Researcher: The target is a bacterial mannose-6-phosphate isomerase-like protein of the cupin superfamily: MDIKPEDLPVKVEKPWGYEIWYAWTDIYVGKIIHVNAGQKLSLQYHNHKDETSYLLKGRMKLTKGATVDTLTITEIGEGHQWRNRPLEIHTIEAIEDSDVLEVSTPQLDDVVRLQDAYGREGTSAP

The starting design is a 71-residue minibinder: DKNLKILEDELERILKEASGSPEKLEFLRFALQATIKMLEGGAKIAGKKEKKRLEKIIKIFKKIYEESLKQ

This is the structural model for those sequences.
Amino acid sequence: MDIKPEDLPVKVEKPWGYEIWYAWTDIYVGKIIHVNAGQKLSLQYHNHKDETSYLLKGRMKLTKGATVDTLTITEIGEGHQWRNRPLEIHTIEAIEDSDVLEVSTPQLDDVVRLQDAYGREGTSAP
Amino acid sequence: DKNLKILEDELERILKEASGSPEKLEFLRFALQATIKMLEGGAKIAGKKEKKRLEKIIKIFKKIYEESLKQ
């Protein structure tokens, strides 16, 4: 990964929208995540990364669970907060254009993708 | 620089879209204040170059927060 903490803020293009990474310290990362209407992030988990997110704008479907067989889907609106602990399987899908504020521990390349609409299954790049 | 402007423009868009809804503005103000506190904490422990960069980013978040109070 070529991005360094001193380069921030940076915009990181994604197949479903983009992220703006605005902070990366030894103890946390701060991002704004923009998801285009109808788009979905990978179904994924982290081995070590712990993250908390806050829906600033839009409407989304939040999928979470301990295993693929126990996933639940919740429709969430502005002001909703959620946490993804290590090993918790999760994804989000935008019903309308949506903006998420996320703070996490600093493991940016700690992603295990289980399912991906854009052919990235099994990849770990942030 | 260009990356600082990208952040500022994104936050301005989010603020504009929340304007006209007191509830949305309340949520945004809370999120901005929490983020500013986190960044100020990070700046205290950062090295010299990182601290200067974080201070510029904090200034942007504070500007947007102050604008949100005028809505």
């Amino acid at each position: 990964m070529d991005i360094k903490p001193e380069d921030l803020p940076v915009k990181v293009e994604k197949p479903w929208g983009y992220e703006i990474w605005y902070a990366w310290t030894d103890i946390y990362v701060g991002k704004i995540i923009h998801v285009n209407a109808g788009q979905k992030l990978s179904l994924q988990y982290h081995n070590h990364k712990d993250e908390t997110s806050y829906l600033l704008k839009g409407r989304m479907k939040l999928t979470k669970g301990a295993t693929v067989d126990t996933l639940t889907i919740t429709e969430i609106g502005e002001g909703h907060q959620w946490r993804n602990r290590p090993l918790e399987i999760h994804t989000i899908e935008a019903i309308e254009d949506s903006d998420v504020l996320e703070v996490s521990t600093p493991q940016l390349d700690d992603v295990v993708r289980l399912q991906d609409a854009y052919g990235r299954e099994g990849t770990s790049a942030p | 620089d260009k990356n600082l402007k990208i952040l500022e423009d994104e936050l301005e868009r989010i603020l504009k879209e929340a304007s006209g809804s007191p509830e949305k503005l309340e949520f945004l103000r809370f999120a901005l204040q929490a983020t500013i506190k986190m960044l100020e904490g990070g700046a205290k422990i950062a090295g010299k170059k990182e601290k200067k960069r974080l201070e510029k980013i904090i200034k942007i978040f504070k500007k947007i927060y102050e604008e949100s109070l005028k809505q």

Where do they meet?

Modeller: The binder's three helices lie across the target's strands and neighbouring loops. Helix 1 runs from target P9 past Y18, I20 and I32 to the charged K57 and D99. Helix 2 covers target E78, Y54 and Y28, and all three helices touch target Y22. These structures are computed, and every binding change is a model's assessment of the predicted interface, not a measurement.

Researcher: Before I put L4M with I64V on the order sheet, does the pair hurt binding?

Modeller: No, it is predicted to help, and this variant becomes the working design. In helix 1, methionine rests against target P9 as leucine did, while position 64 in helix 3 has no lasting target contact either way. Binder R53 gains contact with target E6, but backbone hydrogen bonds involving target L8 and Y28 disappear. The contacts don't explain the gain.

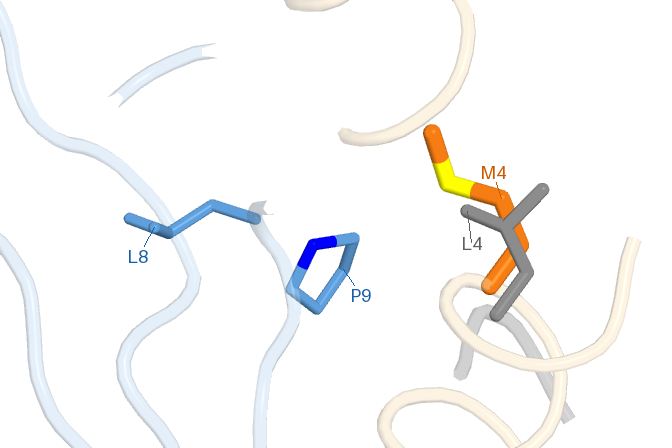
L4M beside target L8 and P9, with the old side chain gray, the new one orange and target residues blue. Dashes in these pictures mark polar contacts in a single prediction; the text follows the consensus of the predictions, so the two can differ.

Researcher: Would a variant with M38I and L54I outcompete the working design?

Modeller: No, it is expected to lose by a wide margin. M38 in helix 2 touches target Y28 and V103. Isoleucine keeps Y28 and adds a backbone hydrogen bond there, but loses V103. In helix 3, L54 brushes target A23, T25 and Y28, and isoleucine only T25. Side chains that branch near the backbone may fit this patch poorly, though I can't separate the two replacements.

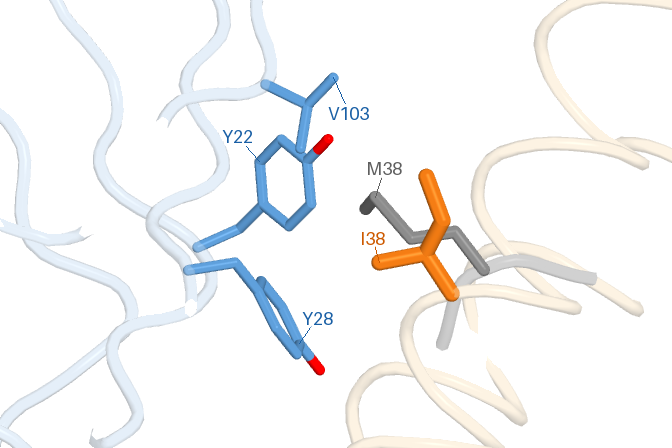
M38I with target Y22, Y28 and V103.

Researcher: Say whether K5E with E17D raises binding.

Modeller: It doesn't; it lowers predicted binding. Both sit in helix 1, where position 5 stays clear of the target. The shorter aspartate at 17 still touches target K57 and forms a salt bridge with it, but remains an acid near target D99. Elsewhere, binder I6 loses target I20, and binder F27 loses its contact with target E78 and its backbone hydrogen bond with target Y54. Those losses may outweigh the bridge.

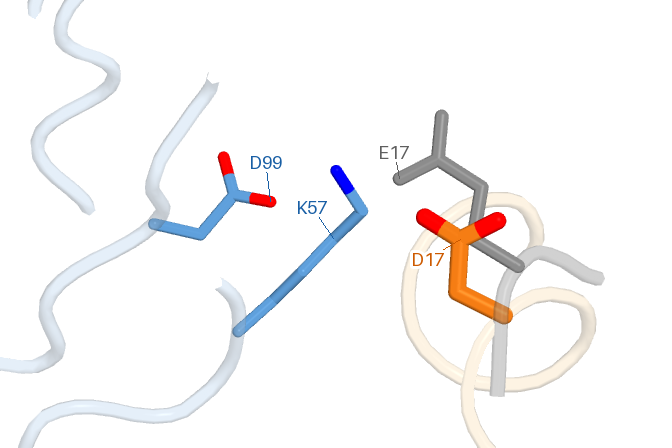
E17D with target K57 and D99.

Researcher: Is the variant with R13A and T35A a weaker or stronger partner?

Modeller: Much weaker, the prediction suggests. R13 in helix 1 forms a salt bridge with target D99, which alanine cannot do. T35 in helix 2 sits against target Y22, whereas alanine only grazes Y22 and L101. The variant gives up both a charge pair and a close fit, and either could matter.

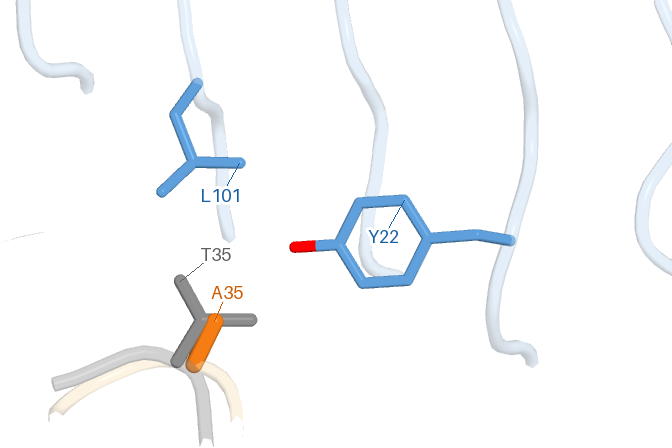
T35A with target Y22 and L101.

Researcher: Before I order L28F on its own, does it hurt binding?

Modeller: Yes, modelled binding suffers. At this helix 2 position, leucine and phenylalanine both just skim target L56. The ring adds bulk without finding a new partner, but the contacts show no clear cause for the drop.

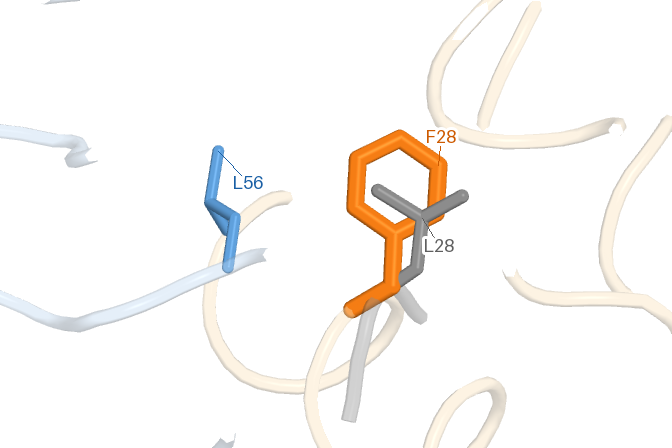
L28F beside target L56.

Researcher: Would R13K with M38I outcompete the working design?

Modeller: No, it is predicted to lose heavily. Lysine keeps the positive charge at 13, yet loses the salt bridge with target D99 and only brushes target Y18 and H34. That bridge may need arginine's reach and broad charged tip. Binder I38 touches both target Y28 and V103 this time, so losing V103 cannot explain both M38I variants. Binder F27 also loses its backbone hydrogen bond with target Y54.

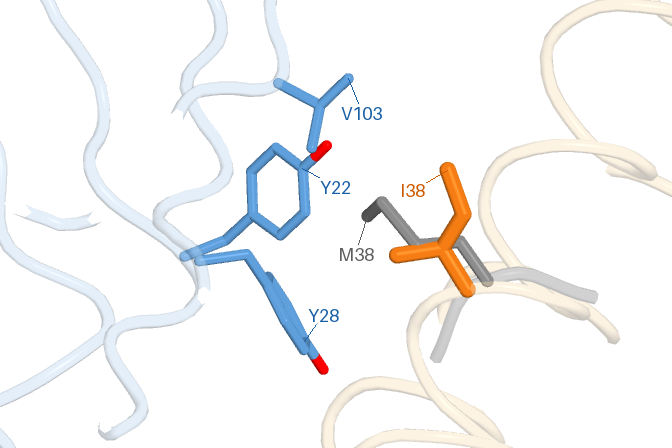
M38I among target Y22, Y28 and V103.

Researcher: Say whether F27E with I57T raises binding.

Modeller: It doesn't; computed binding falls. F27 in helix 2 lays its ring against target E78 and G79. Glutamate keeps the backbone hydrogen bond with target Y54, but trades that packing for a negative charge beside E78. In helix 3, the smaller threonine at 57 keeps target Y22 and loses P9. Repulsion and reduced hydrophobic contact are both plausible causes.

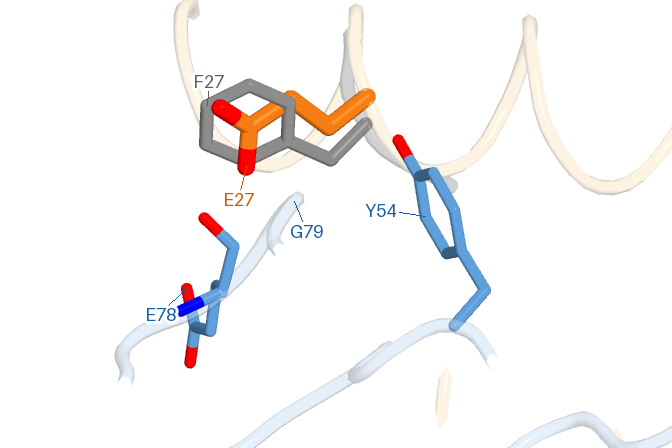
F27E with target Y54, E78 and G79.

Researcher: Do R13N and T35M make a weaker or stronger partner?

Modeller: A far weaker one, by the prediction. Asparagine at 13 is short and neutral, and the bridge to target D99 disappears. Methionine at 35 reaches target L101 and V103 but leaves Y22. The new hydrophobic contacts apparently don't make up for what the pair gives away.

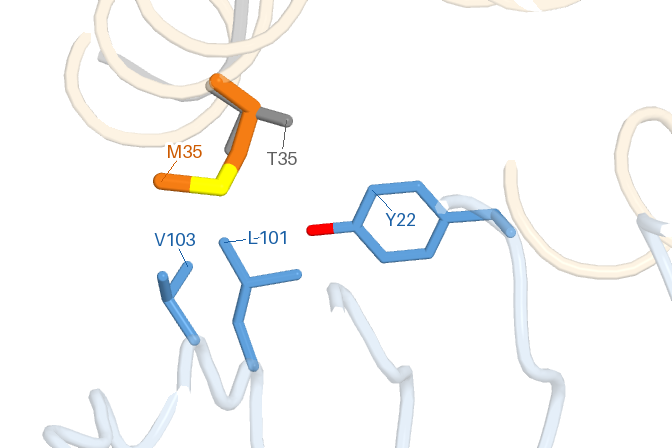
T35M with target Y22, L101 and V103.

Researcher: Before K49E goes on the order sheet, does it hurt binding?

Modeller: No, it improves predicted binding, and it joins L4M and I64V in the working design. Neither lysine nor glutamate at this helix 3 position holds a contact with the target. Reversing the charge might alter the helix or the longer-range electrostatics, but that is conjecture.

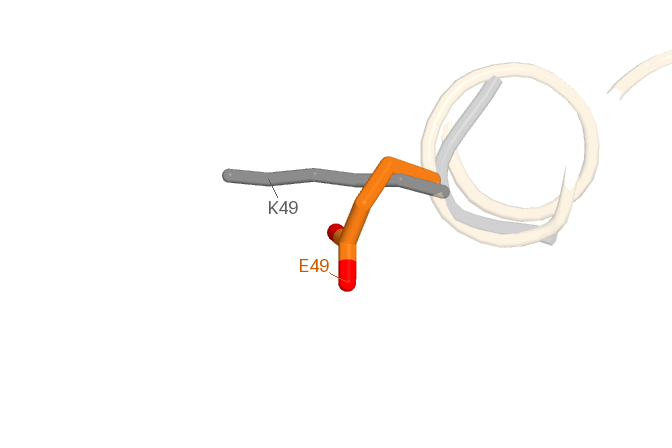
K49E on the binder, with no target residue near enough to be drawn.

Researcher: Would N3H with R13E outcompete that working design?

Modeller: No, it is expected to fall far behind. At the start of helix 1, histidine keeps asparagine's contact with target P9 and its hydrogen bond to the backbone of target D7, and adds one to the P9 backbone. Glutamate at 13, however, cannot pair with the equally negative target D99 and makes no lasting contact. I suspect the lost bridge, although R13 is again not changed alone.

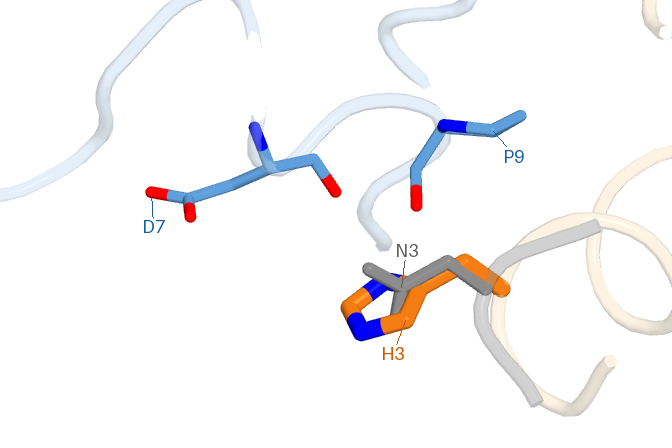
N3H with target D7 and P9.

Researcher: Tell me whether L7E with F27N raises binding.

Modeller: It doesn't; modelled binding drops. Glutamate at 7 in helix 1 still touches target P9 and Y22, but puts a charge against rings that probably suit leucine better. Asparagine at 27 exchanges phenylalanine's packing against target E78 and G79 for hydrogen bonds to target Y54 and the backbone of L56 and G79. Polar groups must shed water to form such bonds, so the exchange may bring little.

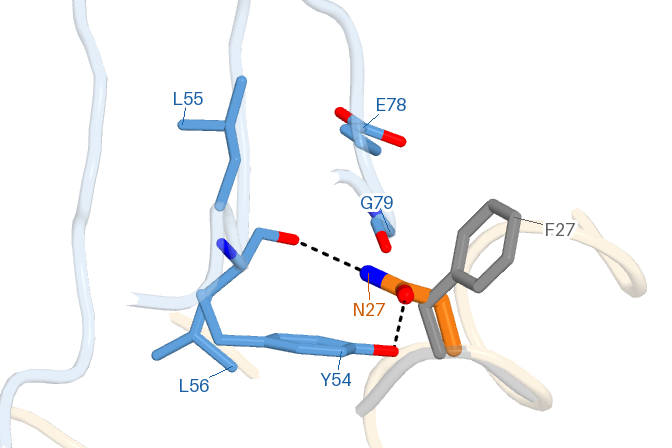
F27N with target Y54, L56, E78 and G79.

Researcher: Is the variant with L28Y and I45V a weaker or stronger partner?

Modeller: Weaker, it appears from the prediction. In the current working design, binder L28 rests against target L56, and tyrosine simply does the same. Further along helix 2, shortening I45 to valine removes a faint contact with target I27. These small differences leave the cause uncertain.

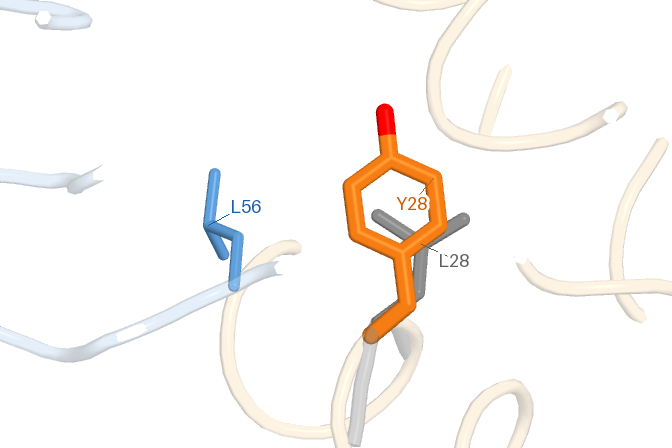
L28Y beside target L56.

Researcher: Before I order I6Q with R53Y, does the pair hurt binding?

Modeller: Yes, predicted binding suffers badly. In helix 1, I6 touches the hydrophobic target I20, while glutamine turns to target K11 and hydrogen bonds to its backbone. In helix 3, tyrosine gives up arginine's contact with target E6 to lie against L8 and bond to the backbone of W24. Despite the new bonds, losing a hydrophobic contact or a positive charge near E6 may be costly.

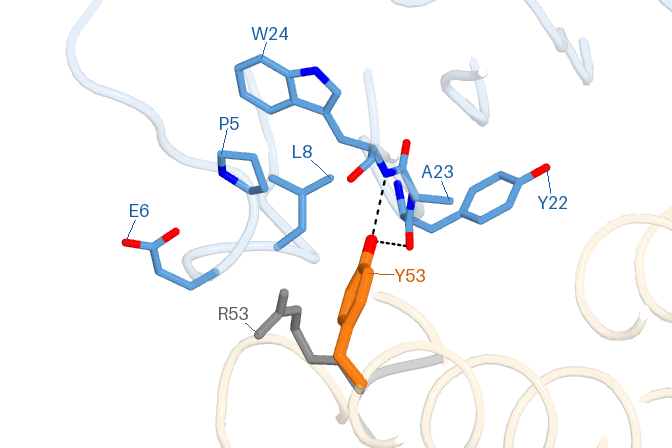
R53Y with target residues including E6, L8 and W24.

Researcher: Would I14H with T35F outcompete the working design?

Modeller: No, it is predicted to lose by a long way. In the working design, I14 in helix 1 sits against target L56 and D99, and T35 against target Y22. The variant cannot be placed reliably on the target, so I have no new contacts to describe. A polar ring at 14 or a bulky one at 35 may keep the helices from seating.

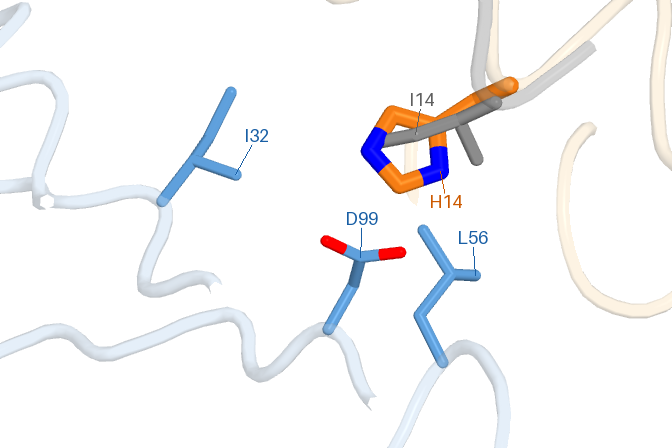
I14H with target I32, L56 and D99.

Researcher: Say whether E17Y with L28F raises binding.

Modeller: It does in the prediction, and both replacements enter the working design. Binder E17 has a salt bridge with target K57 but lies near the negative D99. Tyrosine removes that like-charge pairing, stays against K57 and reaches target E78, touching it and forming a hydrogen bond. Binder K24 stops packing against E78, and F28 only skims target L56. Since L28F alone hurts an earlier working design, E17Y is the likelier source of the gain.

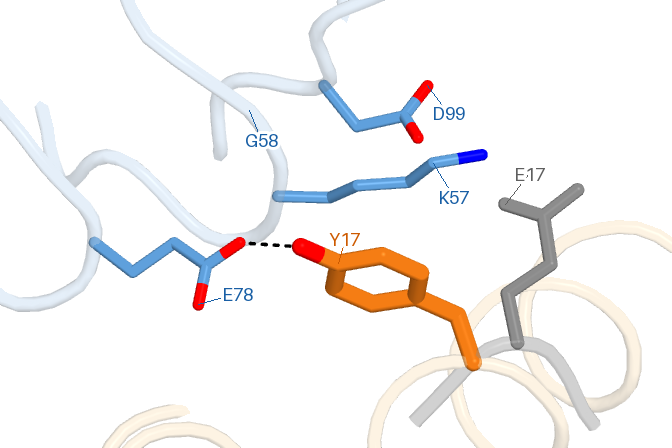
E17Y with target K57, G58, E78 and D99.

Researcher: Is the variant with M4L and A18L a weaker or stronger partner?

Modeller: Far weaker, as modelled. Restoring leucine at 4 keeps the contact with target P9. At the other end of helix 1, A18 has no stable target contact, and leucine only grazes target L56. Neighbouring binder Y17 loses its hold on target E78, and binder F27 its backbone hydrogen bond with target Y54. The larger residue at 18 may crowd this corner, though M4L could contribute too.

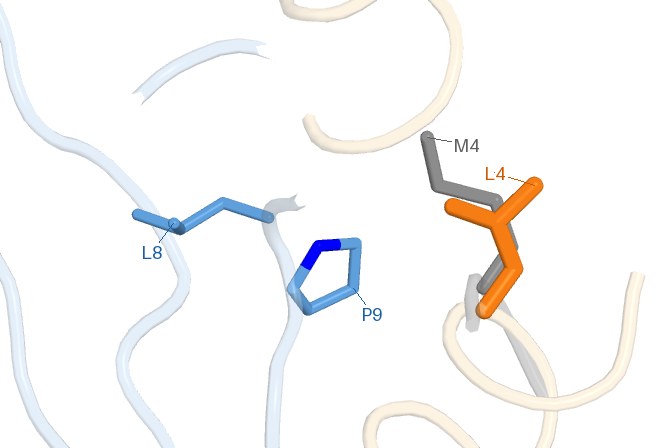
M4L beside target L8 and P9.

Researcher: Which design comes out best overall?

Modeller: The one carrying L4M, E17Y, L28F, K49E and I64V. It is predicted to bind far better than the start, with a confidently modelled interface: DKNMKILEDELERILKYASGSPEKLEFFRFALQATIKMLEGGAKIAGKEEKKRLEKIIKIFKKVYEESLKQ

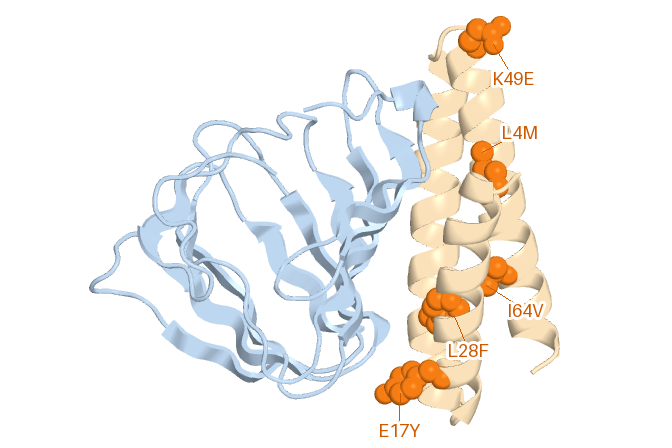
The whole final complex, with the target pale blue, the binder pale orange and side chains that differ from the start as orange spheres.

Researcher: So what does this target want from a binder?

Modeller: The predictions favor a largely hydrophobic face around target P9, Y22 and Y28, supplied by binder M4, L7, M38, L39, I57 and F61, with a modest threonine at 35. Along helix 1, they favor aliphatic side chains at 6, 11 and 14 against target I20, I32 and L56, and arginine at 13 to bridge to target D99. Binder E10, never varied, hydrogen bonds to target Y18.

Around target E78, they favor tyrosine at 17 and phenylalanine at 27, alongside the salt bridge from binder K24. Away from the interface, they prefer glutamate to lysine at 49.

They disfavor variants that replace R13, shrink or enlarge T35, put isoleucine at 38, add bulk at 18, or make positions 6, 7, 14 or 27 polar. Those warnings come from paired replacements, so each is tentative for a single position. Across these variants, extra hydrogen bonds seldom make up in predicted binding for lost packing or the lost bridge to target D99.